Design review: a minibinder for an NlpC/P60 protein

A loop tyrosine marks this site on the NlpC/P60 domain-containing protein of Halarcobacter anaerophilus, offering a binder both its ring and its backbone. All complexes here are modeled, and all binding outcomes are predicted rather than measured.

Target: MDFYNKWKGVKYKFGGDDRKGIDCSAFTQKVFKEKFDLDIPRTTRTQVKIGTTVKKSELELGDLIFFKTGRVDRHVGIYIGEGKFMHASIKGVKVTKLNKPFYKKAYWTSKRVIDQNPPYIASTTGI

Starting binder: DEDEDEDEEDEEILKLFEALLRLVLSGKGSSDEARRLMRRFAKRYKKRKSSKAYRAYLILEILF

Computed backbone of the complex, before any changes:
């Protein structure tokens, strides 16, 4: 089972970090560790401080996208192209369009953490 | 000139990525079409490991 299908639909749980419930920043942390072999901080407020800030118009695959979803609430997802991002939403782990009005209005900033060419990948996917 | 050729190769890899993304999101990630496109992606990726191609590869590792 691929990573996305393993996590797809897992319910949101503030502070959660497993398949019984996961929050937005724990999900990005697991993706980065398990698939990108990169350690990023646990919380959204610390994740927003890493990497290099990129403009919304210059988003590339794998960039972190941050949102201000309430007065104190922050949210994070991973850009996967075609104006879409992958995240642990209140409705579960899913893919959502950046143009969705709620996320368009809530957009805060984006950070690029992946900034290297692959060295020598013998992939499990046969790439 | 050469930069334009490299941009064209990245464009082709990204077109394959976008097609694969649409198949996964429509529930066709295990289809024959997805397998054919993945082989084409892999062939081009083995020849050209640009930063953009690498990012596309990483996302496909999540989705497939």
């Amino acid at each position: 089972m691929d990573f996305y299908n393993k996590w797809k639909g897992v319910k949101y749980k503030f502070g959660g970090d497993d398949r019984k419930g996961i929050d937005c920043s724990a999900f990005t942390q697991k993706v980065f560790k398990e698939k990108f072999d990169l350690d990023i901080p646990r919380t959204t407020r610390t994740q927003v401080k890493i990497g290099t800030t990129v403009k919304k118009s210059e988003l590339e695959l794998g960039d972190l996208i941050f949102f201000k979803t309430g007065r104190v609430d922050r949210h994070v997802g991973i850009y996967i192209g075609e104006g879409k991002f992958m995240h642990a939403s209140i409705k579960g782990v899913k893919v959502t369009k950046l143009n969705k009005p709620f996320y368009k209005k809530a957009y805060w900033t984006s950070k690029r953490v992946i900034d290297q060419n692959p060295p020598y990948i013998a992939s499990t996917t046969g790439i | 000139d050469e930069d334009e050729d490299e941009d064209e190769e990245d464009e082709e890899i990204l077109k394959l990525f976008e097609a694969l993304l649409r198949l996964v999101l429509s529930g066709k990630g295990s289809s024959d079409e997805a397998r054919r496109l993945m082989r084409r992606f892999a062939k081009r990726y083995k020849k050209r490991k640009s930063s953009k191609a690498y990012r596309a590869y990483l996302i496909l590792e999540i989705l497939f």

The binder's third helix runs from salt bridges with target E60 and D63, past target F36, to that tyrosine, Y4. Its first helix lies against target L61, I80 and E82. Each variant is made from the reference, the best design so far, and compared with it. Residues belong to the binder unless marked as the target's.

1. E61K reverses a third-helix charge that forms a salt bridge with target K35. Predicted binding is improved, and this becomes the reference. The lysine packs against target K35 and gains a hydrogen bond to its backbone, which may outweigh the lost bridge. V24 also reaches target Y4.

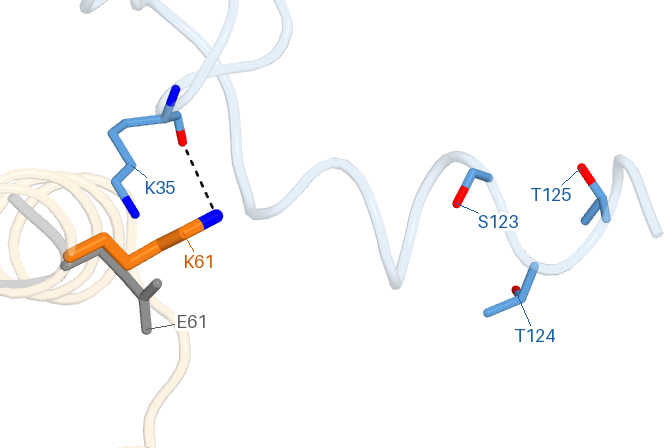
E61K beside target K35, S123, T124 and T125, with the old side chain gray, the new one orange and target residues blue. Dashes in these pictures mark polar contacts in a single prediction; only those that persist from model to model count as bonds in the text.

2. R22Y+Y54I replaces the first-helix arginine paired with target E82 and a third-helix tyrosine resting on target I114, P118 and P119. Predicted affinity falls sharply. Y22 finds no lasting partner and I54 meets target I121 instead, so either the missing salt bridge or the missing ring could be responsible.

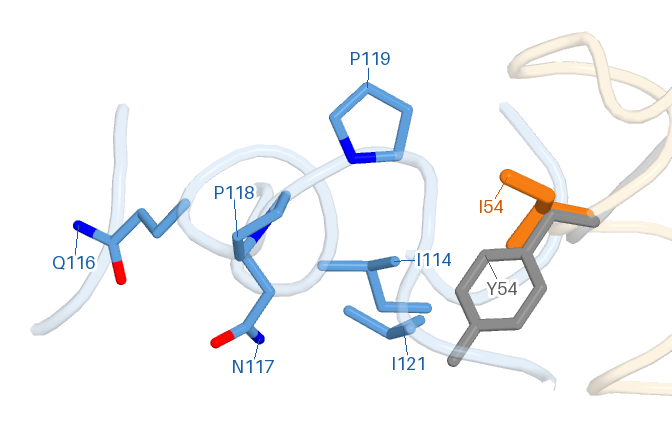
Y54I with target I114, P118, P119 and I121.

3. K61R+L63Y changes the residues lying against target K35 and Y4. The pair is predicted to weaken binding. R61 keeps its hydrogen bonds but brings its charge near target K35, while Y63 adds target M86. Repulsion may contribute, as may lost packing at L21, V24 and L25.

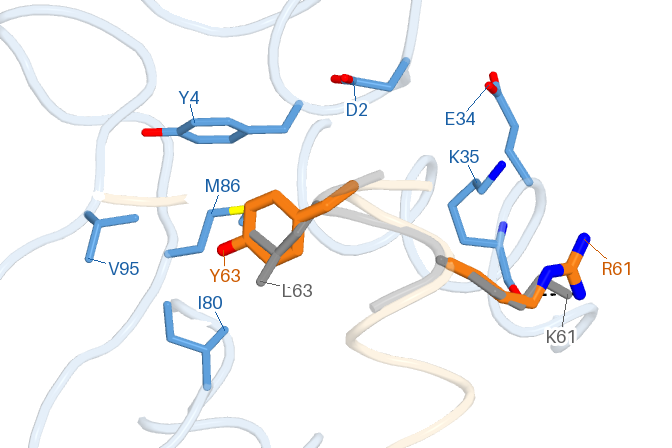
K61R+L63Y with target Y4, K35 and M86.

4. L14V+K49M alters a first-helix leucine grazing target L61 and a loop lysine against target I121. Predicted binding is greatly reduced. The binder has no reliable placement, which these modest contacts do not readily explain.

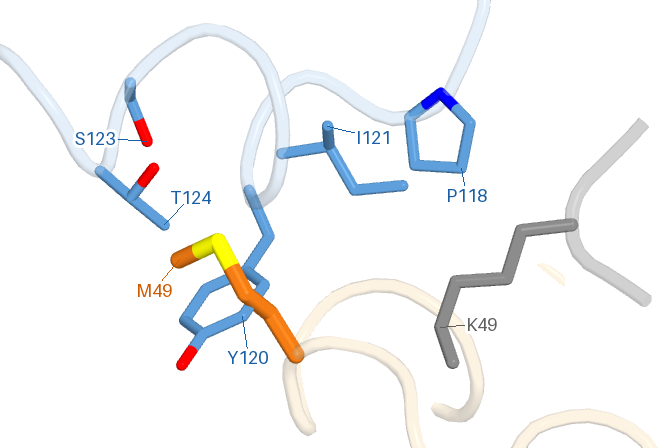
K49M, overlaid on the reference pose, near target P118, Y120 and I121.

5. R22K+K52E exchanges the arginine bridging to target E82 and a third-helix lysine that brushes target E60. Predicted affinity falls steeply, and the pose is uncertain. Lysine may bridge less well, or E52 may be repelled by target E60.

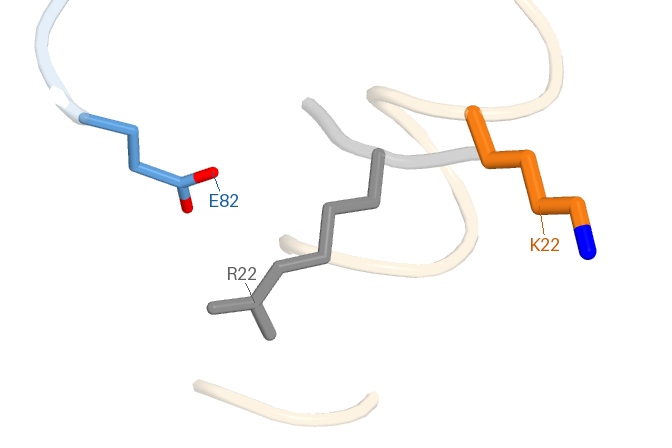
R22K with target E82.

6. R55K+I62P changes two third-helix residues. R55 pairs with target E60 and D63 and hydrogen-bonds to the backbone of target L61 and I114, while I62 sits among target F3, V31, F36 and M86 and bonds to the backbone of target Y4. Predicted binding is severely reduced, with no dependable pose. Lysine probably cannot reproduce arginine's network, and proline removes a backbone NH and may distort the helix.

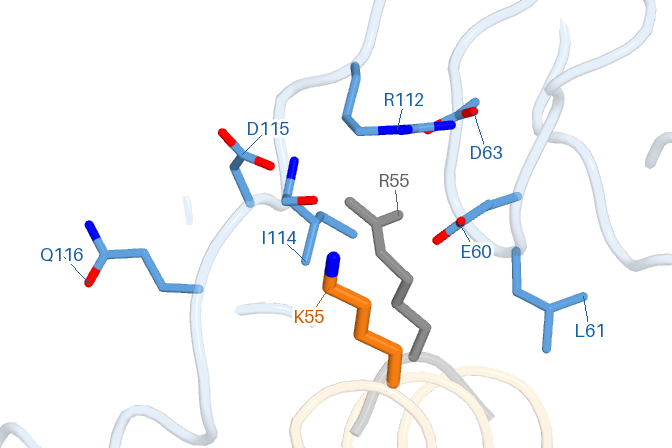
R55K, overlaid on the reference pose, with target E60, L61, D63 and I114.

7. E18R+L58W replaces a first-helix glutamate close to target E82 and a third-helix leucine on target F36 and I114. This is predicted to weaken binding greatly. Both new residues keep those neighbors, but the binder shifts and R22 loses its salt bridge. The bulky tryptophan is a plausible cause.

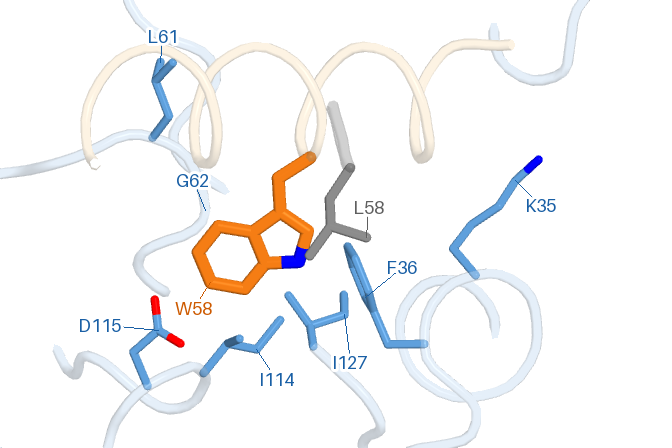
L58W with target F36, L61 and I114.

8. L21I changes a first-helix leucine that leans on target E82. Predicted affinity falls a long way. I21 holds no consistent contact, and L25, I59 and K61 lose packing too. Branching nearer the backbone apparently fits poorly here.

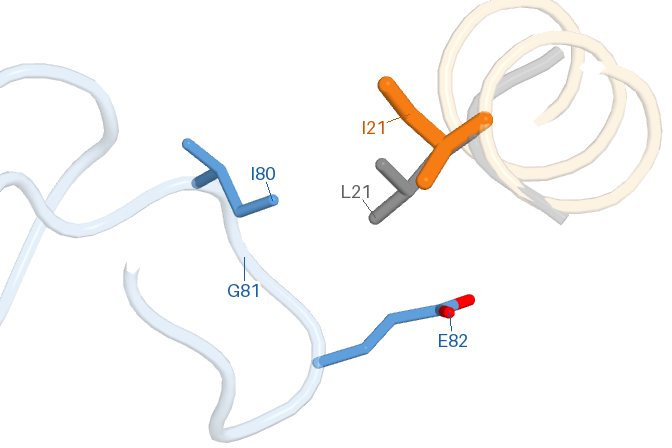
L21I with target I80, G81 and E82.

9. L58K+L63M replaces the leucine on target F36 and I114 and the one on target Y4. A large reduction in predicted binding follows, and the binder cannot be placed with confidence. Putting a charge against a hydrophobic patch is the likelier cost, though the mutations are not separated.

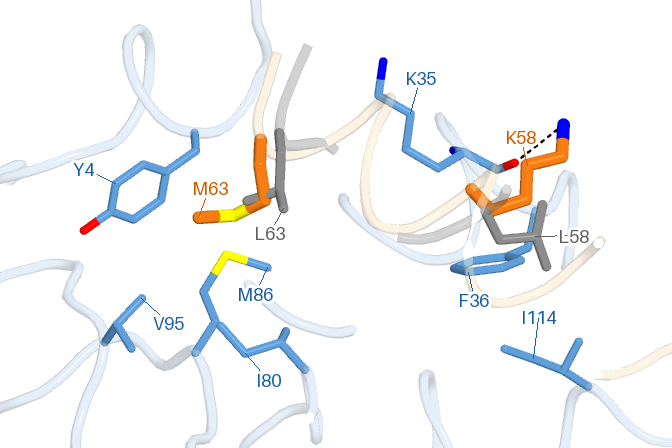
L58K+L63M with target Y4, F36, M86 and I114.

10. F17M+K61L exchanges a first-helix ring on target L61 and the lysine bonded to the backbone of target K35. Predicted binding is much reduced. No trustworthy pose emerges, perhaps because aromatic packing and a polar contact disappear together.

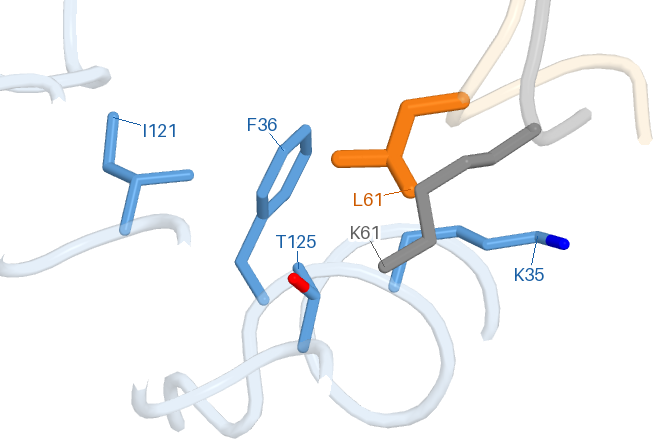
K61L with target K35, F36, I121 and T125.

11. F17Y+E18R changes the same ring on target L61 and the glutamate beside target E82. Predicted affinity rises, and both mutations join E61K in the reference. Y17 packs against target L61 and I80 and hydrogen-bonds to the latter's backbone, while R18 removes a like-charge pairing. Both plausibly help, which points toward L58W as the problem in variant 7.

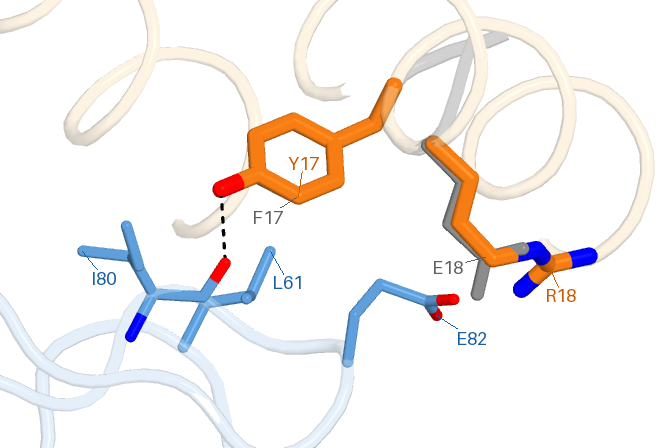
F17Y+E18R with target L61, I80 and E82.

12. S50D alters a loop serine with no persistent target contact. Predicted binding is reduced. D50 only skims target N117, and the contacts offer no clear explanation.

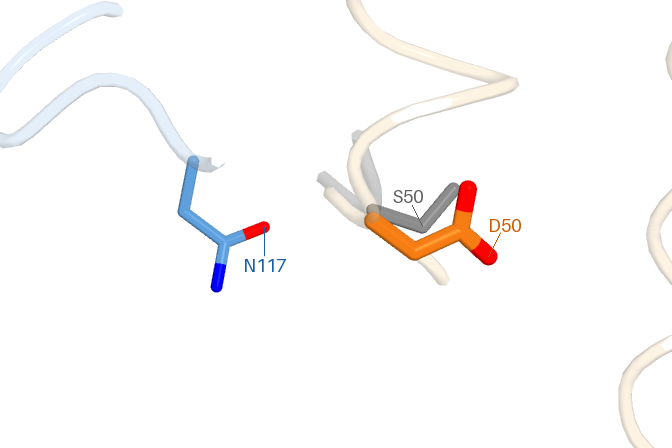
S50D with target N117.

13. Y17I replaces the tyrosine engaging target L61 and I80. The mutation is predicted to weaken binding substantially. I17 loses both partners and the binder shifts, taking Y54 and R55 off their packing with target I114. The tyrosine seems to help position the whole binder.

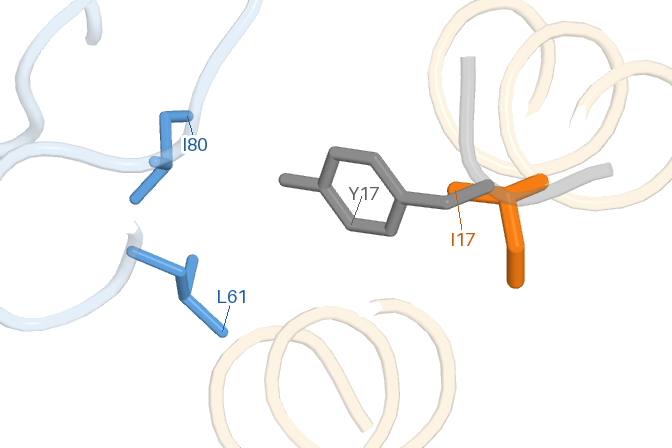
Y17I with target L61 and I80.

14. Y17M+L58V changes that tyrosine on target L61 and I80, along with the leucine on target F36 and I114. Predicted affinity falls markedly. V58 retains its partners, but M17 scarcely reaches target L61 and lacks the hydrogen bond. Variant 13 suggests that losing the tyrosine could be enough.

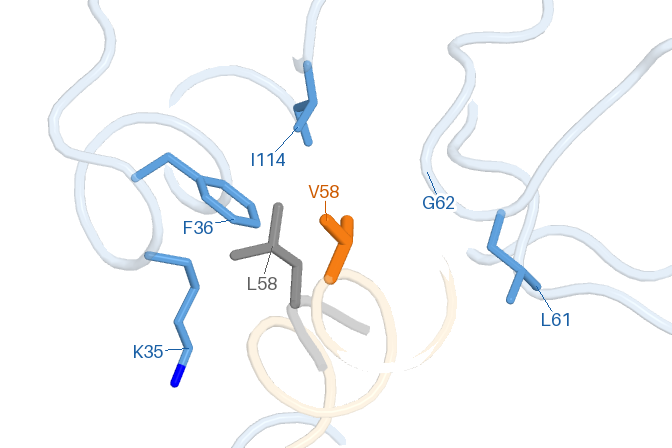
L58V with target F36, L61 and I114.

15. K61W replaces the lysine hydrogen-bonded to the backbone of target K35. Predicted binding is strongly reduced. Tryptophan rests against target K35 without that bond, suggesting that bulk cannot stand in for the polar contact.

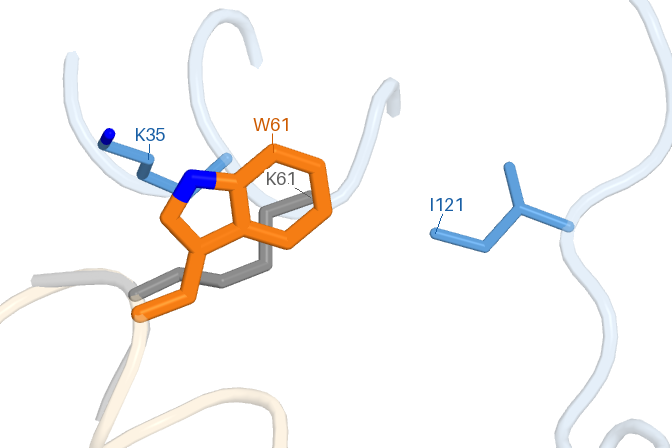
K61W with target K35 and I121.

16. I62L+L63F alters the isoleucine among target V31, K35, F36 and M86 and the leucine on target Y4. Together they are predicted to strengthen binding, and both enter the reference. L62 trades target F36 for F3 and makes backbone hydrogen bonds with target F3 and Y4. F63 covers target Y4 and M86, and I59 gains target F36 and L61. Better hydrophobic fit is likely, though neither mutation can be credited alone.

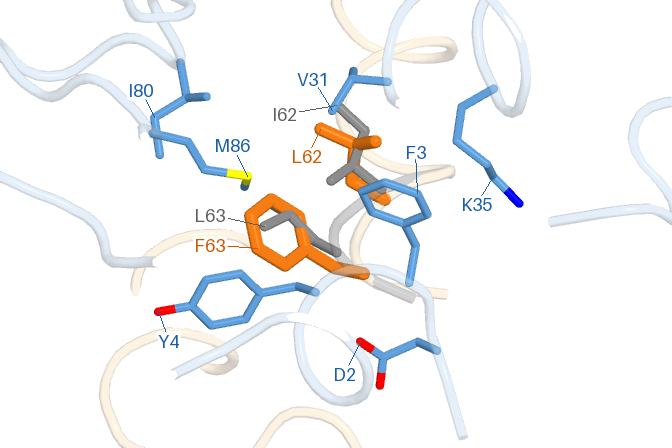
I62L+L63F with target F3, Y4, V31 and M86.

The best design overall is variant 16, which carries F17Y+E18R+E61K+I62L+L63F. Its predicted binding is greatly improved over the start, and its interface is modeled with confidence.

Final binder: DEDEDEDEEDEEILKLYRALLRLVLSGKGSSDEARRLMRRFAKRYKKRKSSKAYRAYLILKLFF

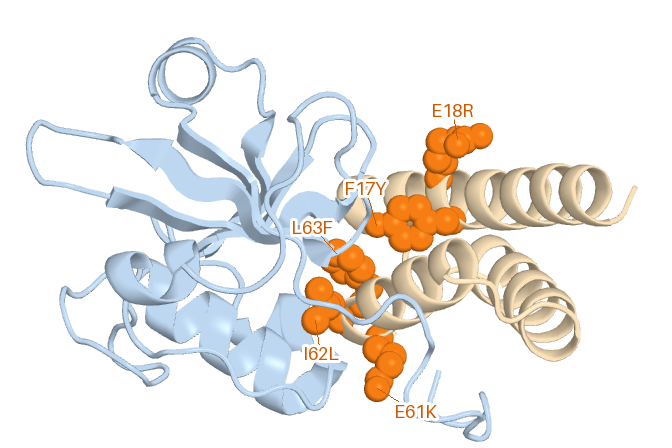
The final complex, with the target pale blue, the binder pale orange and side chains that differ from the start as orange spheres.

On the first helix, the predictions favor tyrosine at 17 for target L61 and I80, leucine at 21, and arginines at 18 and 22, both forming salt bridges with target E82 in the final model. On the third, they favor arginine at 55 for target D63 and nearby backbone, leucine at 58 for target F36 and I114, and lysine at 61 for the backbone of target K35. Leucine at 62 and phenylalanine at 63 together suit the hydrophobic surface around target F3, Y4 and M86.

Single mutations argue against isoleucine at 17 or 21, aspartate at 50 and tryptophan at 61. With less certainty, since the evidence comes from paired mutations, the predictions also favor keeping R22, Y54 and R55, and avoiding bulk or charge at 58 and proline at 62.